Substitutions in a minibinder against a Duganella DUF2384 domain-containing protein

Target, the DUF2384 domain-containing protein: MCNDEDYRAARERTIKKMLNMCEWLTHDALVERIGQPWAEEAIVQWETEQRIFSIPSEDGKLYPRFQFDETMKPVLVIKDILALLAKDDSIAIAAWFIFKNGWIEKIVDGKIVSVAPMHALEDREAVLAAARNERGTHFA

Starting binder: GSIDVKAELDKDGNLVVEVYNLPSDNYGIGIWALDLDKEENVPVVKEAEYEYDKKKKIAKVVIPKDKSKVKKGWMIKVNVRPRKKQ

The two are predicted to dock like this:
């Protein structure tokens, strides 16, 4: 059985990798990027309705940029994905979006390549199919 | 109840995966591991052979350390899907 220190170390390594693999917004940065008087209330509502997710950090919550569209509103498929994943661990949720998982493929320069879900959100059918097959994530 | 999973390395380094609340043995079980150096999930086994306890509704997969290539601390992803009937 892995002890708590090994688990925490593995979790921290995963978080550090994810922080460098896409753009993350602090709550204040998200409010500023939305740029509207309703931003703070909307963010709370969107999280409550599970239309977006965040991960914890020392400075508060961090929100991945990929879950927002070009107008800074939640990408609609995110809610459906989060419901299918049904995970309690936000780090596991983030990892699902950020790392290639072999369920989503695209043709790039004539070759079939695996694509991370965060880069395939426009393909609703593909990302939902990938989410349906996910049953659990654990650190070894 | 809903299907739930547990994955860990045992003291000998073997990967042990248990799938709980599995209604029957007519499911495919795939195991993937997040390789942080490659920044991607890699397959450990795409369709695992497993022992199924019909009374407890538990499937158990044991993958020897020399086959799994999983290192301590890697995130393990388990996929469970019904097999199609022919």
């Amino acid at each position: 059985m892995c002890n708590d220190e090994d688990y925490r170390a593995a979790r921290e390594r995963t978080i550090k990798k994810m922080l460098n693999m896409c753009e993350w917004l602090t709550h204040d940065a998200l409010v500023e990027r939305i740029g509207q008087p309703w931003a703070e209330e909307a963010i709370v509502q969107w999280e409550t309705e599970q239309r977006i997710f965040s991960i914890p950090s020392e400075d508060g919550k961090l929100y991945p940029r990929f879950q927002f569209d070009e107008t800074m509103k939640p990408v609609l498929v995110i809610k459906d994905i989060l419901a299918l994943l049904a995970k309690d661990d936000s780090i596991a949720i983030a990892a699902w979006f950020i790392f290639k998982n072999g369920w989503i493929e695209k043709i790039v320069d004539g070759k079939i390549v695996s694509v991370a879900p965060m880069h395939a959100l426009e393909d609703r059918e593909a990302v939902l199919a990938a989410a349906r097959n996910e049953r659990g994530t654990h650190f070894a | 109840g809903s299907i739930d999973v547990k994955a860990e390395l045992d003291k000998d380094g073997n990967l042990v995966v248990e799938v709980y609340n599995l209604p029957s043995d007519n499911y495919g079980i795939g195991i993937w591991a997040l390789d942080l150096d490659k920044e991607e999930n890699v397959p450990v086994v795409k369709e695992a052979e497993y022992e199924y306890d019909k009374k407890k509704k538990i499937a158990k997969v044991v993958i020897p350390k020399d086959k799994s290539k999983v290192k301590k601390g890697w995130m393990i992803k388990v996929n469970v899907r019904p097999r199609k009937k022919q």

All structures and binding outcomes were computed, and none was measured.

1. Model output for aspartate in place of Glu8, phenylalanine in place of Leu9 and Leu34, and leucine in place of Arg81 indicated greatly impaired binding relative to the starting binder, the initial template. Leu9 and Leu34 had rested against target Ala140 and Phe99, respectively, whereas Glu8 and Arg81 were peripheral. The mutant could not be placed reliably and was discarded.

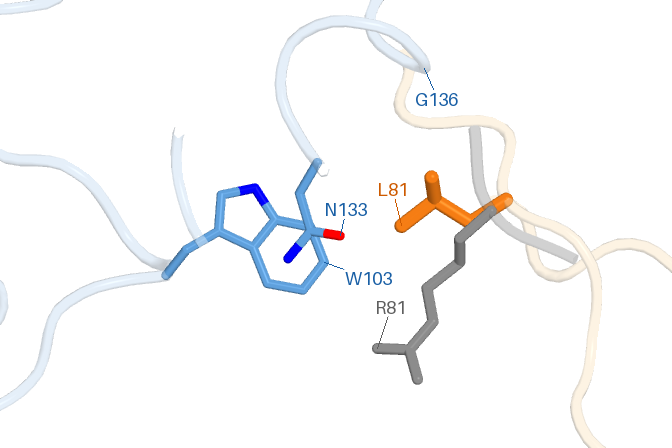
Leucine (orange) in place of Arg81 (gray), with target Trp103, Asn133 and Gly136 (blue). Here and below, any dashes link polar atoms that lie close in one sampled model; the text follows the consensus of the predictions, so the two can differ.

2. With threonine in place of Glu39 and glutamate in place of Val78, the binder was predicted to underperform the template severely. Glu39 had contacted target Met21 and formed a salt bridge with Lys17, which neutral threonine cannot make. Val78 had paired with the backbone of target Arg135 and Gly136. No dependable complex emerged.

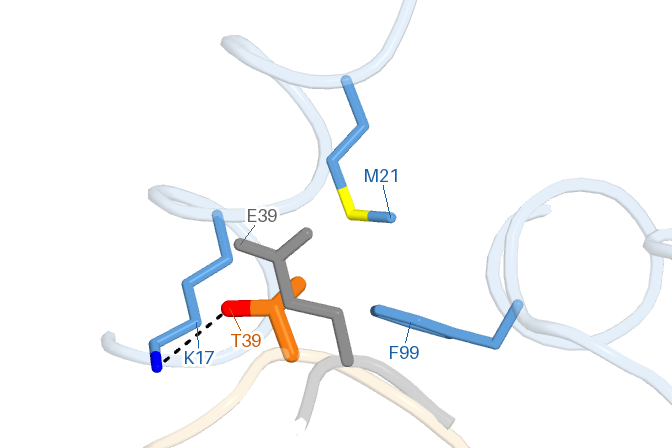
Threonine in place of Glu39, with target Lys17, Met21 and Phe99.

3. The mutant with alanine in place of Ile76 and histidine in place of Arg81 was computationally classified as strongly affinity-reducing. Ile76 had paired with the target backbone at His138 and lain against Ala140. Alanine may have offered too little packing surface, although the mutant's placement was uncertain and neither substitution was tested alone.

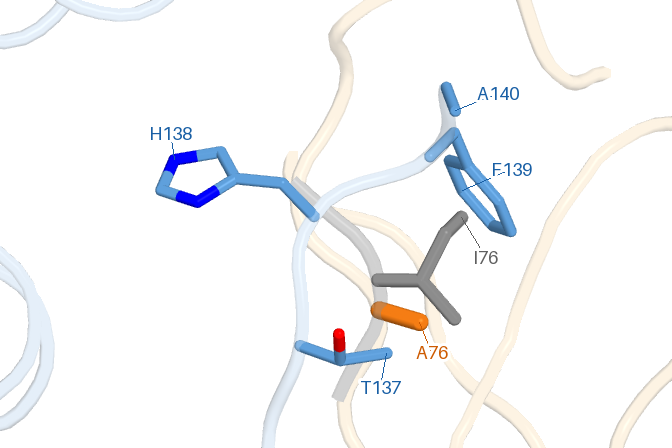
Alanine in place of Ile76, with target Thr137 to Ala140.

4. Modelling leucine in place of Lys6, threonine in place of Asn41, and lysine in place of Leu36 and Met75 gave greatly impaired binding. Leu36 and Met75 had contacted target Phe99 and Phe139, respectively, and Asn41 had hydrogen-bonded to target Lys100. Charges at two hydrophobic contacts may explain why no convincing complex formed.

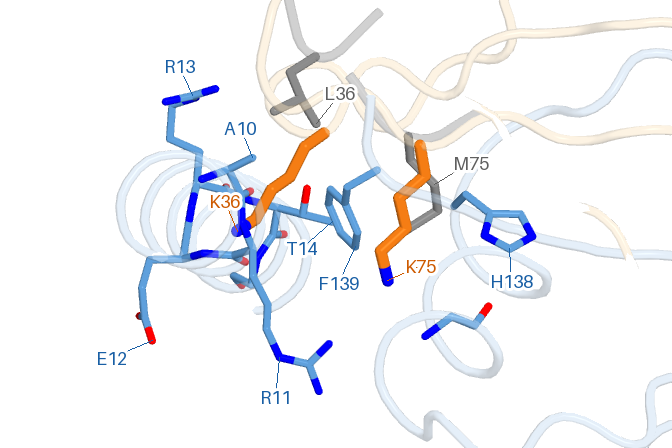
Lysine in place of Leu36 and Met75, overlaid on the template's pose, with target Arg13, Thr14 and Phe139.

5. With glutamine in place of Lys6 and Met75, the binder was predicted to fall far below the template. Lys6 had only grazed target His138, whereas Met75 had nestled against target Ala95, Thr137 and Phe139. The binding mode was unresolved, but a polar amide plausibly suited that largely nonpolar patch poorly.

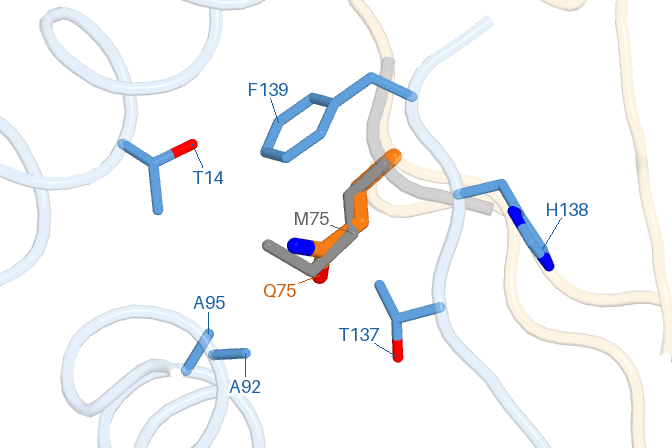
Glutamine in place of Met75, with target Ala95, Thr137 and Phe139.

6. Phenylalanine in place of Glu39 with methionine in place of Trp74 was predicted to be strongly affinity-reducing. Trp74 had made a backbone hydrogen bond with target Ala140. As in mutant 2, the acidic partner of target Lys17 was removed alongside another substitution, and no reliable complex resulted.

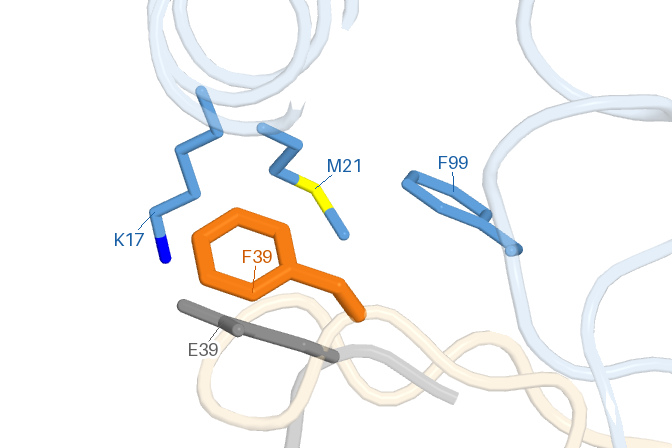
Phenylalanine in place of Glu39, with target Lys17, Met21 and Phe99.

7. Model output for phenylalanine in place of Val5, asparagine in place of Asp12, methionine in place of Ile76 and histidine in place of Val80 indicated greatly improved binding. The binder shifted along the target's C-terminal tail. Val5 had packed against target Arg135 and Gly136, whereas Phe5 covered His138 to Ala140. The backbone partner of binder position 76 moved from His138 to Ala140, and position 80 exchanged packing against Arg135 for backbone pairing with Gly136. Position 12 still made no steady contact.

Elsewhere, binder Ile3, Glu8 and Leu34 gained contacts with target His138, Asn3 and Phe139, respectively, while binder Ala7, Asn41 and Trp74 gave up interactions. The new register may have fitted the tail better, but no single substitution could be credited. This mutant became the template.

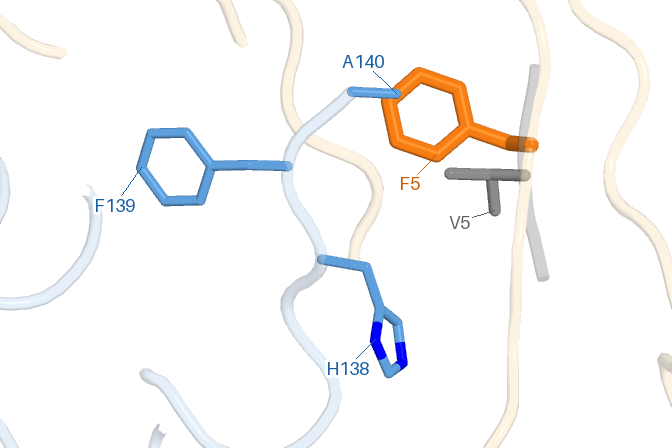
Phenylalanine in place of Val5, with the earlier binder overlaid on the new pose beside target His138 to Ala140.

8. With lysine in place of Phe5, phenylalanine in place of Leu36, glutamine in place of Glu40 and methionine in place of Gly73, the binder was predicted to underperform the template severely. Phe5 had covered the tail, Leu36 had contacted target Arg13, Lys17 and Phe99, and Glu40 had hydrogen-bonded to target Ser114; Gly73 was marginal. Without a trustworthy structure, the cause remained open.

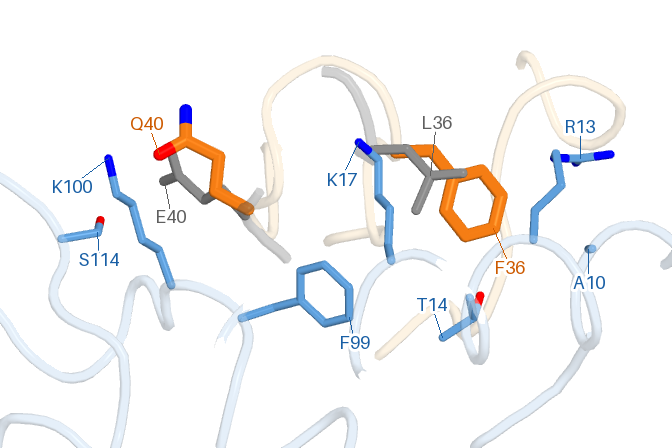
Phenylalanine in place of Leu36 and glutamine in place of Glu40, with target Lys17, Phe99, Lys100 and Ser114.

9. The mutant with histidine in place of Phe5 and arginine in place of Lys38 was computationally classified as strongly affinity-enhancing. His5 retained contact only with target His138, and Arg38 preserved the backbone hydrogen bond to target Lys100. Binder Lys6 and Glu8 now lay against target Asn3, and binder Ala7 against Ala140, while binder Ile3 left His138. These modest rearrangements did not clearly explain so large a gain. Both substitutions entered the template.

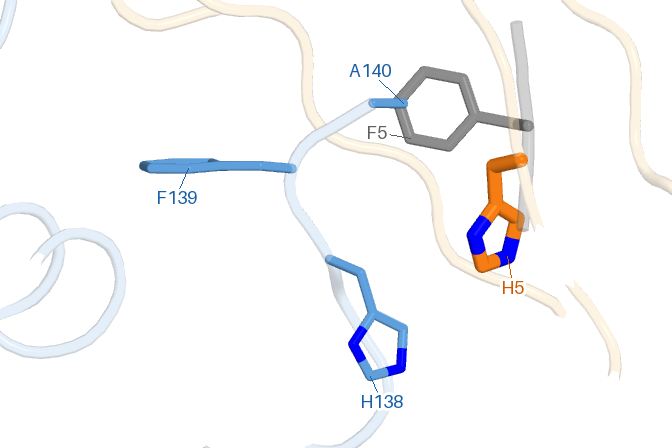
Histidine in place of Phe5, with target His138 to Ala140.

10. Modelling asparagine in place of Glu8 and aspartate in place of Leu36 gave greatly impaired binding, with no well-defined complex. Glu8 had touched target Asn3. Although target Arg13 and Lys17 are basic, Leu36 probably used their aliphatic stems, together with Phe99, as a nonpolar surface ill suited to aspartate.

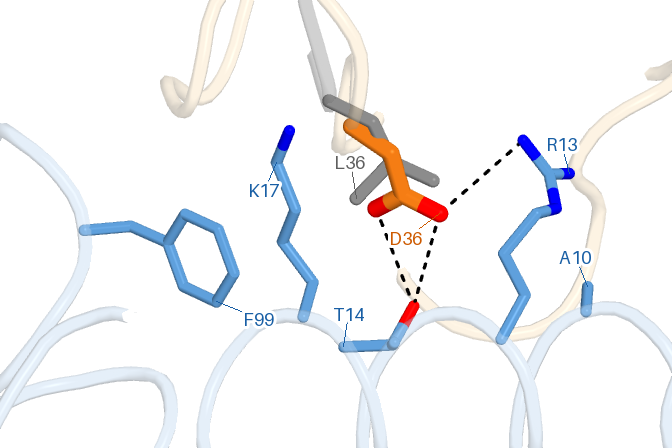
Aspartate in place of Leu36, with target Arg13, Lys17 and Phe99.

11. With asparagine in place of Leu36, aspartate in place of Glu40, phenylalanine in place of Met75 and glutamate in place of Lys77, the binder was predicted to fall far below the template. All four positions had engaged the target, Met75 now at Tyr7, Ala10, Arg11 and Phe139. Lys77 had formed a salt bridge with target Glu134, so charge repulsion may have contributed, though the new contacts were indeterminate.

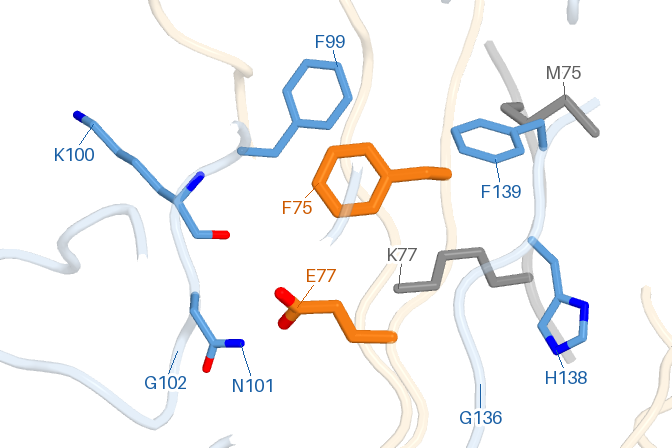
Phenylalanine in place of Met75 and glutamate in place of Lys77, with target Phe99, His138 and Phe139.

12. Tyrosine in place of both Leu36 and Lys72 was predicted to be strongly affinity-reducing, and the mutant found no dependable placement. Lys72 had merely brushed target Asp6, making Leu36 the likelier sensitive position. An aromatic ring may have been too bulky beside target Arg13, Lys17 and Phe99, consistent with mutant 8.

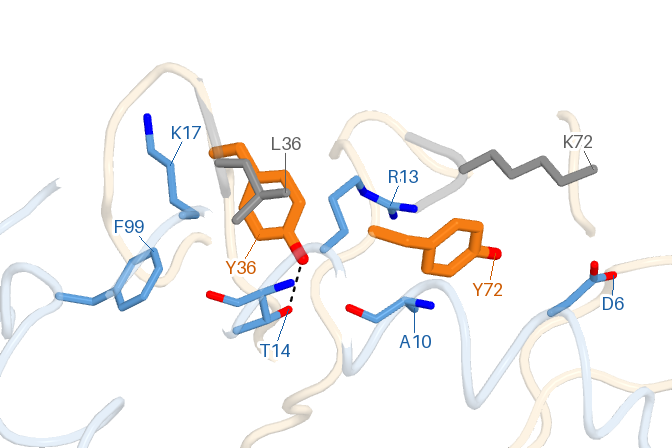
Tyrosine in place of Leu36 and Lys72, with target Asp6, Arg13, Lys17 and Phe99.

13. Model output for leucine in place of Ala7 and serine in place of Gly73 indicated greatly impaired binding. Leu7 kept the contact with target Ala140 and added backbone pairing with Met1, while Ser73 packed against target Arg13, which glycine had only skimmed. However, binder Lys6 and Glu8 lost target Asn3, and binder Glu40 lost its hydrogen bond to Ser114. These losses may have outweighed the additions.

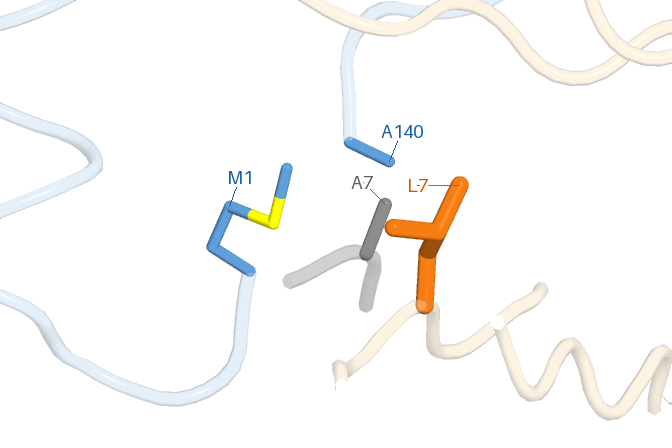
Leucine in place of Ala7, with target Met1 and Ala140.

14. With asparagine in place of Arg38 and proline in place of Glu40, the binder was predicted to underperform the template severely. Both residues had engaged target Lys100. No credible complex was obtained; proline, which lacks an amide hydrogen, may have distorted the strand that paired with Lys100.

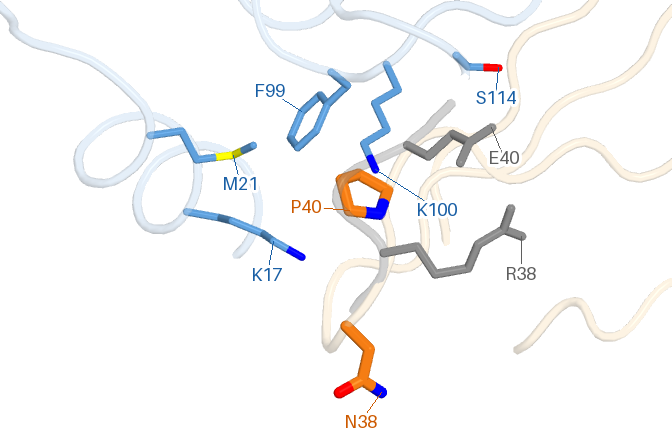
Asparagine in place of Arg38 and proline in place of Glu40, with target Lys100 and Ser114.

15. The mutant with arginine in place of Leu34, threonine in place of Glu39, and glutamine in place of Lys77 and Arg81 was computationally classified as strongly affinity-reducing. Leu34 had lain against target Phe99 and Phe139, and Arg81 had hydrogen-bonded to the target backbone at Asn133 and Arg135. Target Lys17 and Glu134 also lost their charged partners, leaving several possible causes for the unresolved complex.

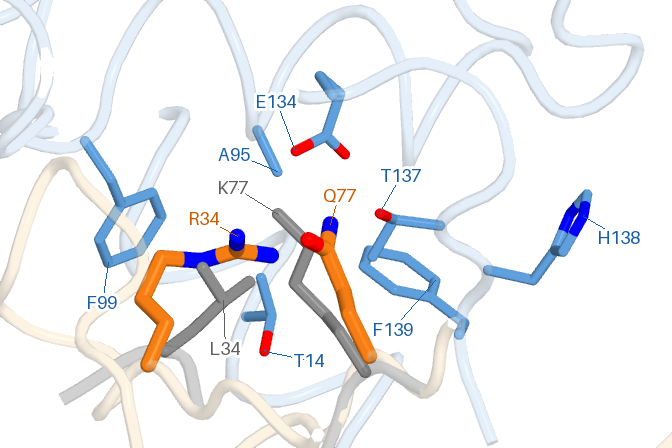
Arginine in place of Leu34 and glutamine in place of Lys77, overlaid on the template's pose, with target Phe99, Glu134 and Phe139.

16. Modelling arginine in place of Leu34 and leucine in place of Arg38 gave greatly impaired binding and no reliable placement. Arg38 had bonded to target Lys100 through its backbone, as leucine could in principle. A charge against target Phe99 and Phe139 therefore seemed the likelier cause, although it was not isolated.

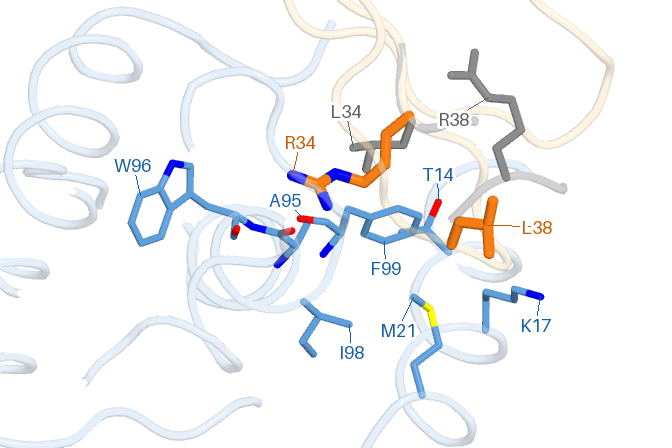
Arginine in place of Leu34 and leucine in place of Arg38, with target Lys17, Met21 and Phe99.

The best design was mutant 9, predicted to bind far better than the starting binder through a confidently modelled interface. It carried His5, Asn12, Arg38, Met76 and His80.

Final binder: GSIDHKAELDKNGNLVVEVYNLPSDNYGIGIWALDLDREENVPVVKEAEYEYDKKKKIAKVVIPKDKSKVKKGWMMKVNHRPRKKQ

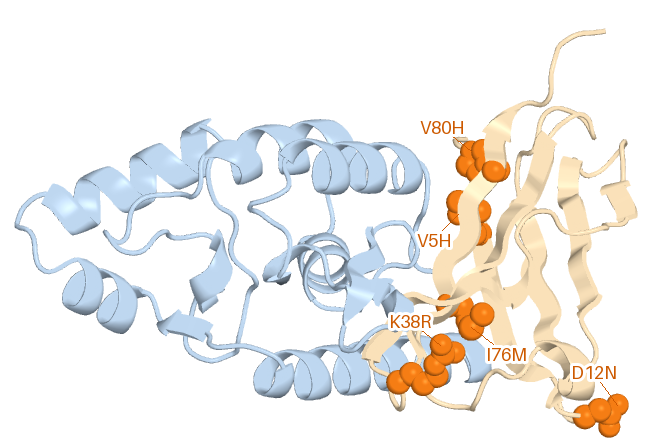
The final complex, with the target pale blue, the binder pale orange and substituted side chains as orange spheres.

The predictions favored a binder whose strand paired with the target's tail, Met76 with Ala140 and Val78 with His138, while binder Arg38, Glu39 and Asn41 held target Lys100 through backbone hydrogen bonds. Nonaromatic hydrophobic side chains were favored at binder Leu34, Leu36 and Met75, covering target Phe99, Phe139 and the neighboring helix. Both improved designs placed a ring at binder position 5 beside target His138, with histidine in the better one. Around this core, binder Glu39 and Lys77 complemented target Lys17 and Glu134, and binder Glu40 and Arg81 supplied hydrogen bonds.

The predictions disfavored mutants with charged, polar or aromatic replacements at the three hydrophobic positions, loss of either salt bridge, or proline at position 40. Because every mutant combined substitutions, these preferences for individual positions remained inferences.